Designing a nanobody against an archaeal MoaD/ThiS family protein

The target is a MoaD/ThiS family protein from a Candidatus Bathyarchaeota archaeon, possibly a single domain of it. The site spans the ends of two helices, the loops that follow them and a pair of neighboring strands. All structures and binding effects here are computational predictions, with no experimental measurements behind them.

Target sequence: MVTVYVEFRGEAKRRLGIDKLTVELPENASFIELLEELERKFGWSFKDEFVDESTGSLNSKVVVLVNKTPLRRDFRLLKLKNGDTVVLFPHTVCGG

Starting nanobody, 120 residues: QVQLQESGGGLVQAGGSLRLSCAASGSTDSIAFMGWYRQAPGKEREQVAGIHSYGSINYADSVKGRFTISRDNDTVYLQMNSLKPEDTAVYYCAAYKRDPYDPWKLYEYWGQGTQVTVSS

The predicted pose of the binder on its target:
């Protein structure tokens, strides 16, 4: 098992009322598996928000930081390691 | 710590209604989220509905329009209307509580479950 430190920003933080938590994942867990675990816990559609279904790549309008480094659109090979930090900035819709 | 007690399950005909209750007791300050989950035989457990400490509510698509989650203090309710045989499952209440000293720690508490059976 690996422990990943997750921080929610923007609309995710507001909707969840939670800004930080640790998540336990199987070794070699992917970013997608992290999103699925968060969906199981909180019900918000994390995959729909962060993954562009048409391309299978990171949604161009969100920001994800892994250990303070922006996650690239080709994230599918990334494996999360024990102690990794993940910051999730969902798409923020500006008025108008 | 937190103890969760579910009640309100039972046998009901399709089209009927049930109301589940989940009473949280113990150290209930800093509960950030409470939710209802269900597990049918041979299936993975799924979230049915959840209510966050700031009032945001989420529903599974399969229950939208039929189920309503609400909260009164430390008790969370799930009103289940227009029940279908597919809603048959064990329903669990869960609560997620923040640690007052470690901002990264979120404690997870579960009830023992209550059976809901919907006959056709």
């Amino acid at each position: 098992m690996v422990t990943v430190y997750v921080e929610f920003r923007g609309e995710a933080k507001r909707r969840l009322g939670i800004d930080k938590l640790t998540v336990e994942l199987p070794e070699n867990a992917s970013f997608i598996e992290l999103l699925e675990e968060l969906e199981r816990k909180f019900g918000w559609s994390f995959k729909d928000e962060f993954v562009d279904e048409s391309t299978g790549s990171l949604n161009s309008k969100v920001v994800v930081l892994v250990n303070k480094t922006p996650l690239r659109r080709d994230f599918r090979l990334l494996k999360l390691k024990n102690g990794d930090t993940v910051v999730l900035f969902p798409h923020t819709v500006c008025g108008g | 710590q937190v103890q969760l007690q579910e009640s309100g399950g039972g046998l009901v005909q399709a089209g009927g209604s049930l109301r589940l209750s989940c009473a949280a007791s113990g150290s209930t300050d800093s509960i950030a989220f409470m939710g209802w989950y269900r597990q049918a035989p041979g299936k993975e457990r799924e979230q049915v509905a959840g209510i966050h400490s700031y009032g945001s509510i989420n529903y599974a698509d399969s229950v939208k329009g039929r189920f309503t989650i609400s909260r009164d203090n430390d008790t969370v309710y799930l009103q289940m209307n227009s029940l279908k045989p597919e809603d048959t499952a064990v329903y669990y209440c869960a609560a997620y509580k923040r640690d007052p000293y470690d901002p990264w720690k979120l404690y997870e508490y579960w009830g023992q479950g209550t059976q809901v059976t919907v006959s056709s």

Numbering runs sequentially along each chain rather than by an antibody scheme. One target helix supplies R14, R15 and L16, leading into the loop G17, I18 and D19. The other supplies R40, K41 and F42, followed by G43 and W44. The strands contribute Y5, V6, K20, L21 and T22.

The nanobody meets this surface with all three binding loops, CDR1, CDR2 and CDR3, while its framework residues Y37 and Q47 hydrogen-bond to the backbone of target K41 and F42. Every mutation below is in the nanobody. Each design is compared with the reference, the best design so far, which at first is the starting sequence.

Should F33W+S56G go into the affinity-maturation round? No; it is predicted to undermine binding. In the reference, F33 in CDR1 rests against target F42, and S56 in CDR2 touches target R15 and hydrogen-bonds to its backbone. Tryptophan may crowd the first contact, while glycine removes the side chain from the second. The design has no reliable modelled pose, so neither explanation can be checked.

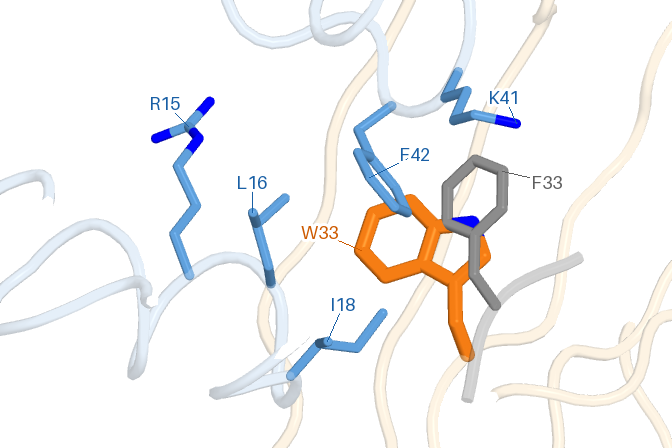
F33W near target L16, I18, K41 and F42, with the old side chain in gray, the new one in orange and target residues in blue. Throughout, dashed lines are the polar contacts of just the one model drawn; some don't hold up in repeat predictions, and the text doesn't count them.

With F33N+Y96V+W104F, is binding tightened or loosened? Loosened, by the look of the prediction. In CDR3, Y96 lies against target K41 and F42, while W104 covers target Y5, V6, K20 and L21 and makes a backbone-to-backbone hydrogen bond with T22. Shrinking these and F33 together plausibly sacrifices too much nonpolar surface, but no dependable pose emerges and no single mutation can be blamed.

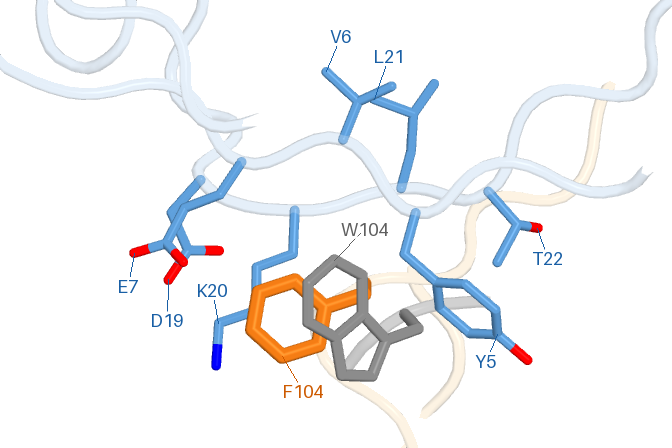
W104F among target Y5, V6, K20, L21 and T22, with the variant laid onto the earlier design's pose.

Does Y96H+E108D compromise binding relative to the reference? Yes, according to the prediction. Histidine offers target K41 and F42 a smaller, more polar ring than tyrosine. E108, also in CDR3, forms a salt bridge with K41, and aspartate keeps the charge with a shorter reach. The pose is too uncertain to show which change matters.

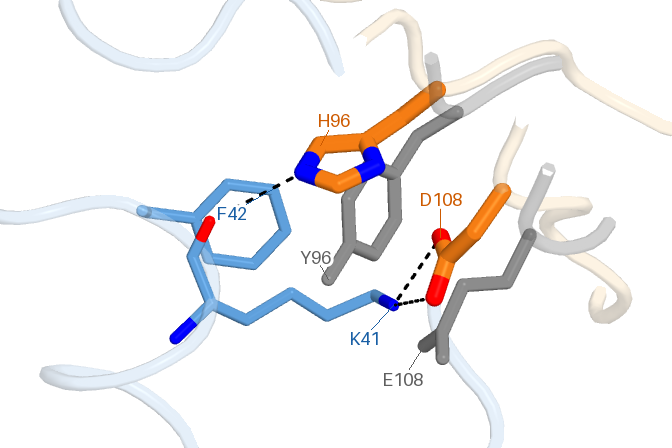
Y96H+E108D beside target K41 and F42.

Does Y54S+N58R+W104L weaken or strengthen binding? It is predicted to weaken it. In CDR2, Y54 originally sits against target G17 and N58 hydrogen-bonds to target R15. Arginine at 58 could bring like charges together, and the other mutations each remove an aromatic surface. These remain possibilities, since the design cannot be placed on the target with confidence.

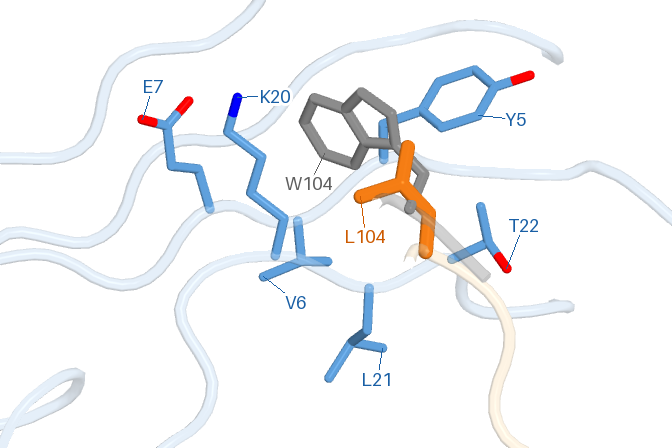
W104L near target Y5, V6, K20, L21 and T22.

Would Y96T+W104L be a step backward for this binder? Yes, predicted binding worsens. Threonine is much shorter than the tyrosine that reaches target K41 and F42, and leucine lacks the broad face that tryptophan lays across the target's strands. Both CDR3 contacts may suffer, though there is no trustworthy pose to confirm it.

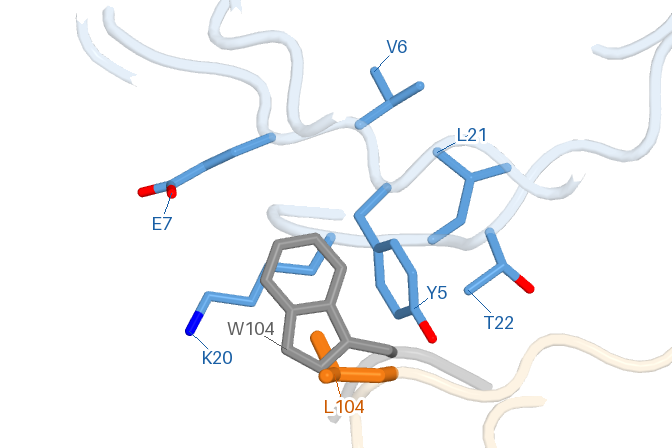
W104L against target Y5, V6, K20, L21 and T22, with the variant laid onto the earlier design's pose.

Is Y96N likely to strengthen binding? No, the prediction is that it weakens it. This mutation alone leaves the design without a convincing pose, so position 96 matters in its own right. Valine, histidine and threonine also appear here in poorer designs, which suggests that target K41 and F42 are better served by a large aromatic ring.

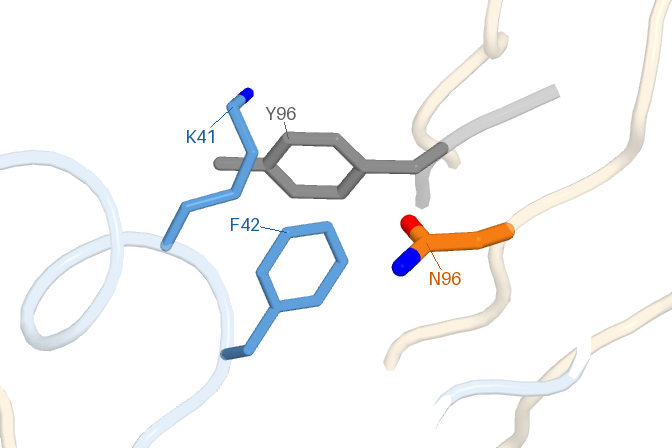
Y96N beside target K41 and F42.

Should S56H+N58L go into the affinity-maturation round? No; it seems to undermine computed binding. Both original residues hydrogen-bond to target R15. Leucine's side chain cannot do that, and histidine may be too bulky for the serine's place. With the pose unresolved, their effects cannot be separated, and the starting design remains the reference.

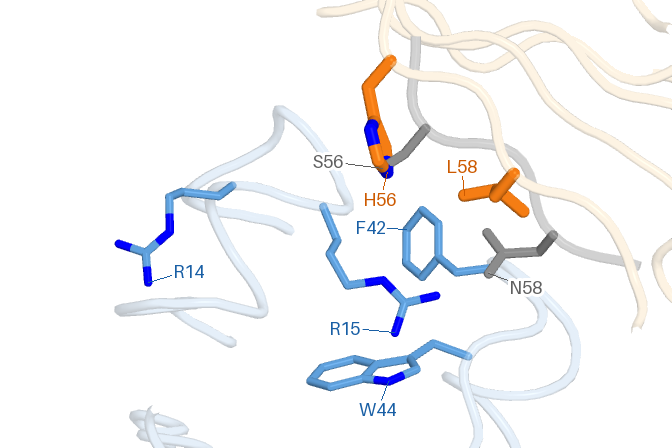
S56H+N58L near target R14, R15, F42 and W44.

With H52N, is binding tightened or loosened? Tightened, by the look of the model. H52 in CDR2 hydrogen-bonds to the backbone of target L16 and leans on L16 and F42. The smaller asparagine bonds instead to the backbone of R14 and R15 and nestles against L16 and G17. Binder F33 now reaches L16 too, although the A32 contact with I18, the S56 hydrogen bond and the Y96 contact with K41 fade. The gain could come from the new bonds or from a better fit at the helix end. H52N is carried into the reference.

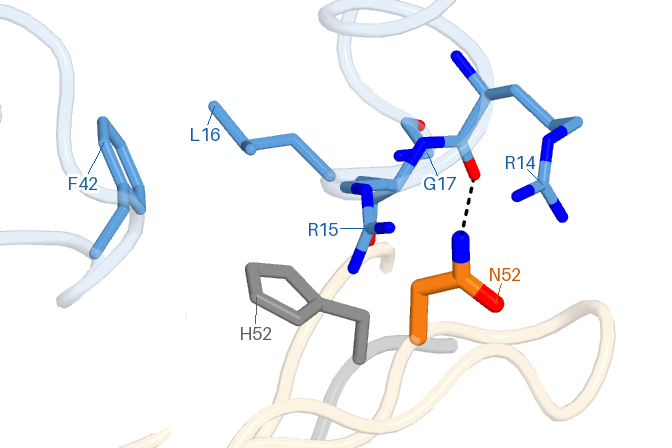
H52N with target R14, R15, L16, G17 and F42.

Does N52G compromise binding relative to the reference? No, it roughly matches it in the prediction. Glycine gives up the asparagine's hydrogen bonds and only grazes target R15 and L16, while binder N58 picks up a contact with target W44. Those bonds therefore look dispensable, and the benefit of H52N may lie mostly in removing the histidine's bulk. The reference keeps N52.

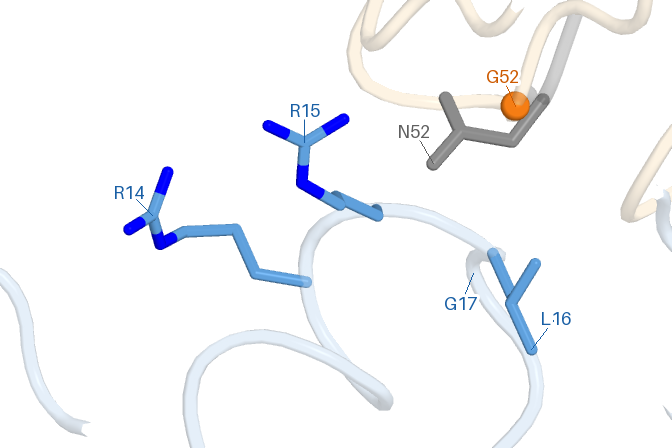
N52G with target R14, R15, L16 and G17.

Does L106F weaken or strengthen binding? It weakens predicted binding. L106 in CDR3 fits against target I18 and L21. Phenylalanine touches the same residues, and binder W104 even gains a contact with target E7, so the contacts do not explain the decline. A rigid ring may simply fit this aliphatic patch less well than leucine.

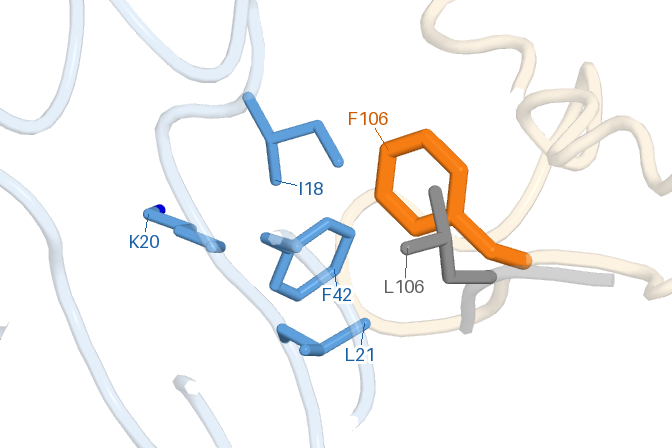
L106F among target I18, K20, L21 and F42.

Would A32N+R98Q be a step backward? No, it is a predicted step forward. A32 in CDR1 only skims target L16, G17 and I18, whereas N32 hydrogen-bonds to the G17 backbone and settles against I18. R98 in CDR3 has no consistent partner, whereas Q98 hydrogen-bonds to target D19 and the backbone of K20. Binder P103 also comes to rest on K20. Amide side chains seem well suited to the exposed polar groups along this stretch, though the credit belongs to the pair. Both join the reference.

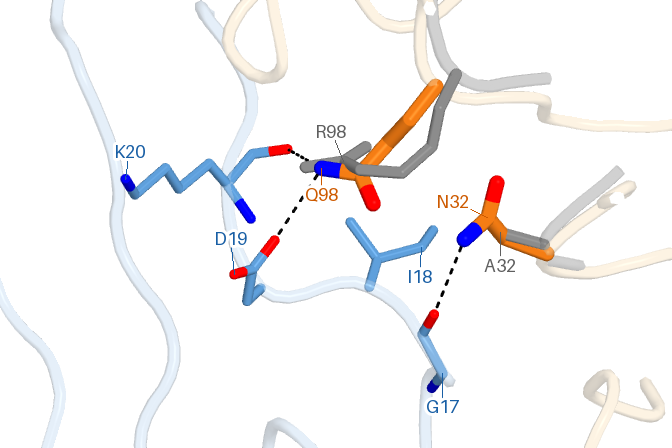
A32N+R98Q along target G17, I18, D19 and K20.

Is N32L+W104Y likely to strengthen binding? No, it is predicted to weaken it greatly. Leucine keeps the contact with target I18 but cannot make the hydrogen bond to G17, and the bond from binder Q98 to target D19 also disappears. Tyrosine at 104 still covers target Y5, K20 and L21 and makes a backbone bond with T22, but no longer reaches V6. The lost polar contacts are a plausible cause, although either mutation could contribute.

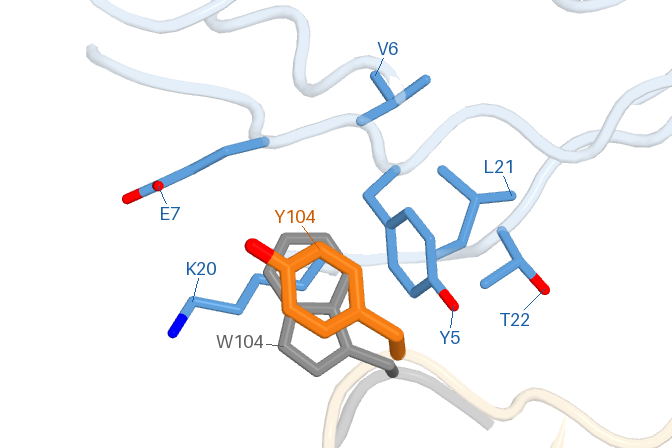
W104Y against target Y5, V6, K20, L21 and T22.

Should F33Y+W104Y go into the affinity-maturation round? It is optional; predicted binding is about unchanged. Y104 again holds the strands without V6. Y33 preserves the contacts with target L16 and F42, adds I18 and hydrogen-bonds to the F42 backbone, while binder Y54 slips off G17. Since W104Y is tolerated here, N32L becomes the likelier cause of the previous drop, unless F33Y is masking a cost. The reference stays as it is.

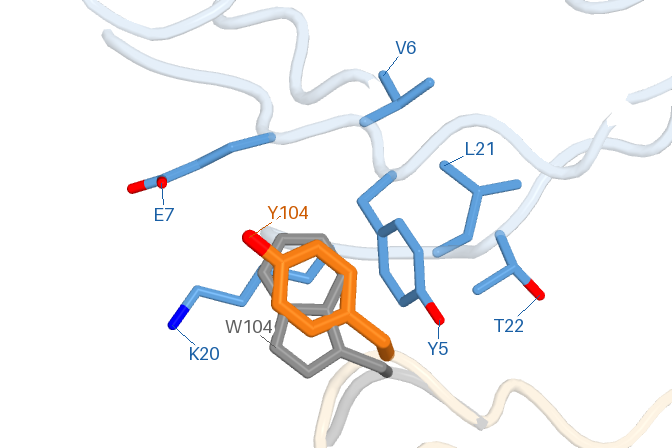
W104Y near target Y5, V6, E7, K20, L21 and T22.

With N58I+P103R+E108D, is binding tightened or loosened? Tightened, the prediction indicates. N58 by now only brushes target F42, G43 and W44, while isoleucine lies against R15, G43 and W44, a good chemical match for the tryptophan ring. R103 in CDR3 keeps proline's contact with target K20 and adds a salt bridge to D19. D108 loses the bridge to K41, which thus appears nonessential in this setting. Elsewhere, the backbone of binder I57 bonds to R15, L106 reaches F42, and Y54 leaves G17. The individual contributions are unknown, and all three mutations enter the reference.

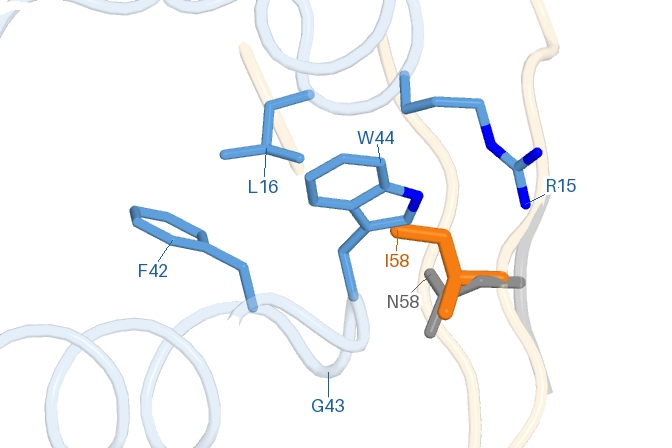
N58I among target R15, L16, F42, G43 and W44.

Does F33M compromise binding relative to the reference? Yes, modelled binding suffers. Phenylalanine spans target L16 and F42, but methionine holds only L16. The bond from binder I57 to R15 is also lost, and a new one from Y96 to the K41 backbone evidently does not compensate. Tyrosine appears in a neutral design and tryptophan and asparagine in poorer ones, so this position probably suits a ring of phenylalanine's size.

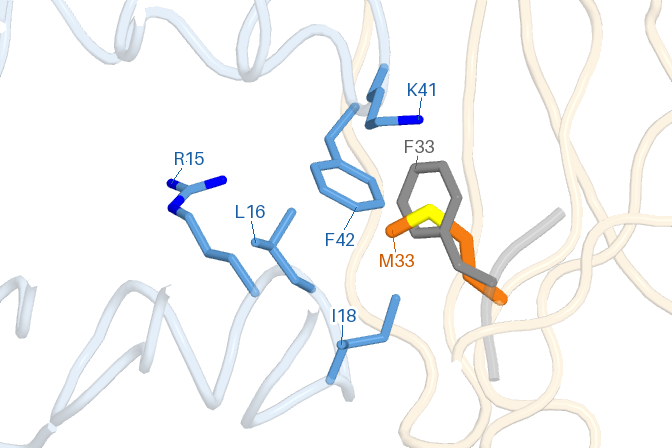
F33M near target R15, L16, I18, K41 and F42.

Does N52G+S53Q weaken or strengthen binding? It strengthens predicted binding. Glycine again surrenders the hydrogen bonds to target R14 and R15. S53 in CDR2 has no lasting contact, but the longer glutamine reaches the backbone of target G17, and binder Y54 returns to G17. Binder I57 and I58 both let go of R15. N52G alone is neutral in an earlier reference, which points toward Q53, although glycine may help by giving the loop room to adjust. Both mutations are kept.

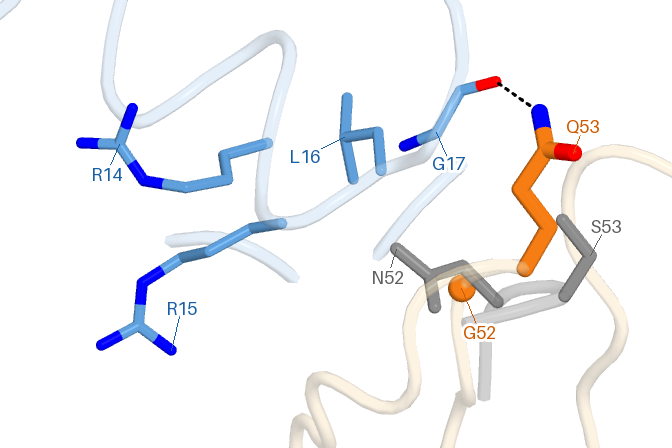
N52G+S53Q with target R14, R15, L16 and G17.

This last design is the best overall, with a confidently modelled interface and far better predicted binding than the start. Relative to the starting nanobody it carries A32N+H52G+S53Q+N58I+R98Q+P103R+E108D.

Final sequence: QVQLQESGGGLVQAGGSLRLSCAASGSTDSINFMGWYRQAPGKEREQVAGIGQYGSIIYADSVKGRFTISRDNDTVYLQMNSLKPEDTAVYYCAAYKQDPYDRWKLYDYWGQGTQVTVSS

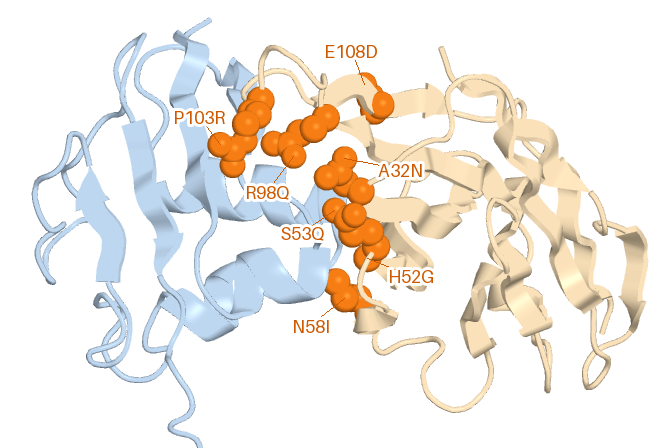
The whole final complex, with the target in pale blue, the binder in pale orange and side chains that differ from the start as orange spheres.

The predictions favor a nonpolar center bordered by well-placed polar groups. On the binder, F33 and Y96 present aromatic rings to target F42, L106 fits target I18, L21 and F42, and I58 covers G43 and W44. W104 spans the target's strands, with tyrosine a possible substitute alongside Y33. Framework Y37 and Q47 hold the backbone of K41 and F42. Along target G17 to K20, the favored designs place amides at binder positions 32, 53 and 98, and an arginine at 103 that pairs with D19 despite the nearby positive charge of K20. Position 52 does best when small.

The predictions argue against shrinking Y96, replacing F33 with methionine, or putting phenylalanine at 106 or histidine at 52. Less certainly, because these changes come in combinations, they also discourage leucine at 32, tryptophan at 33 and a nonaromatic residue at 104.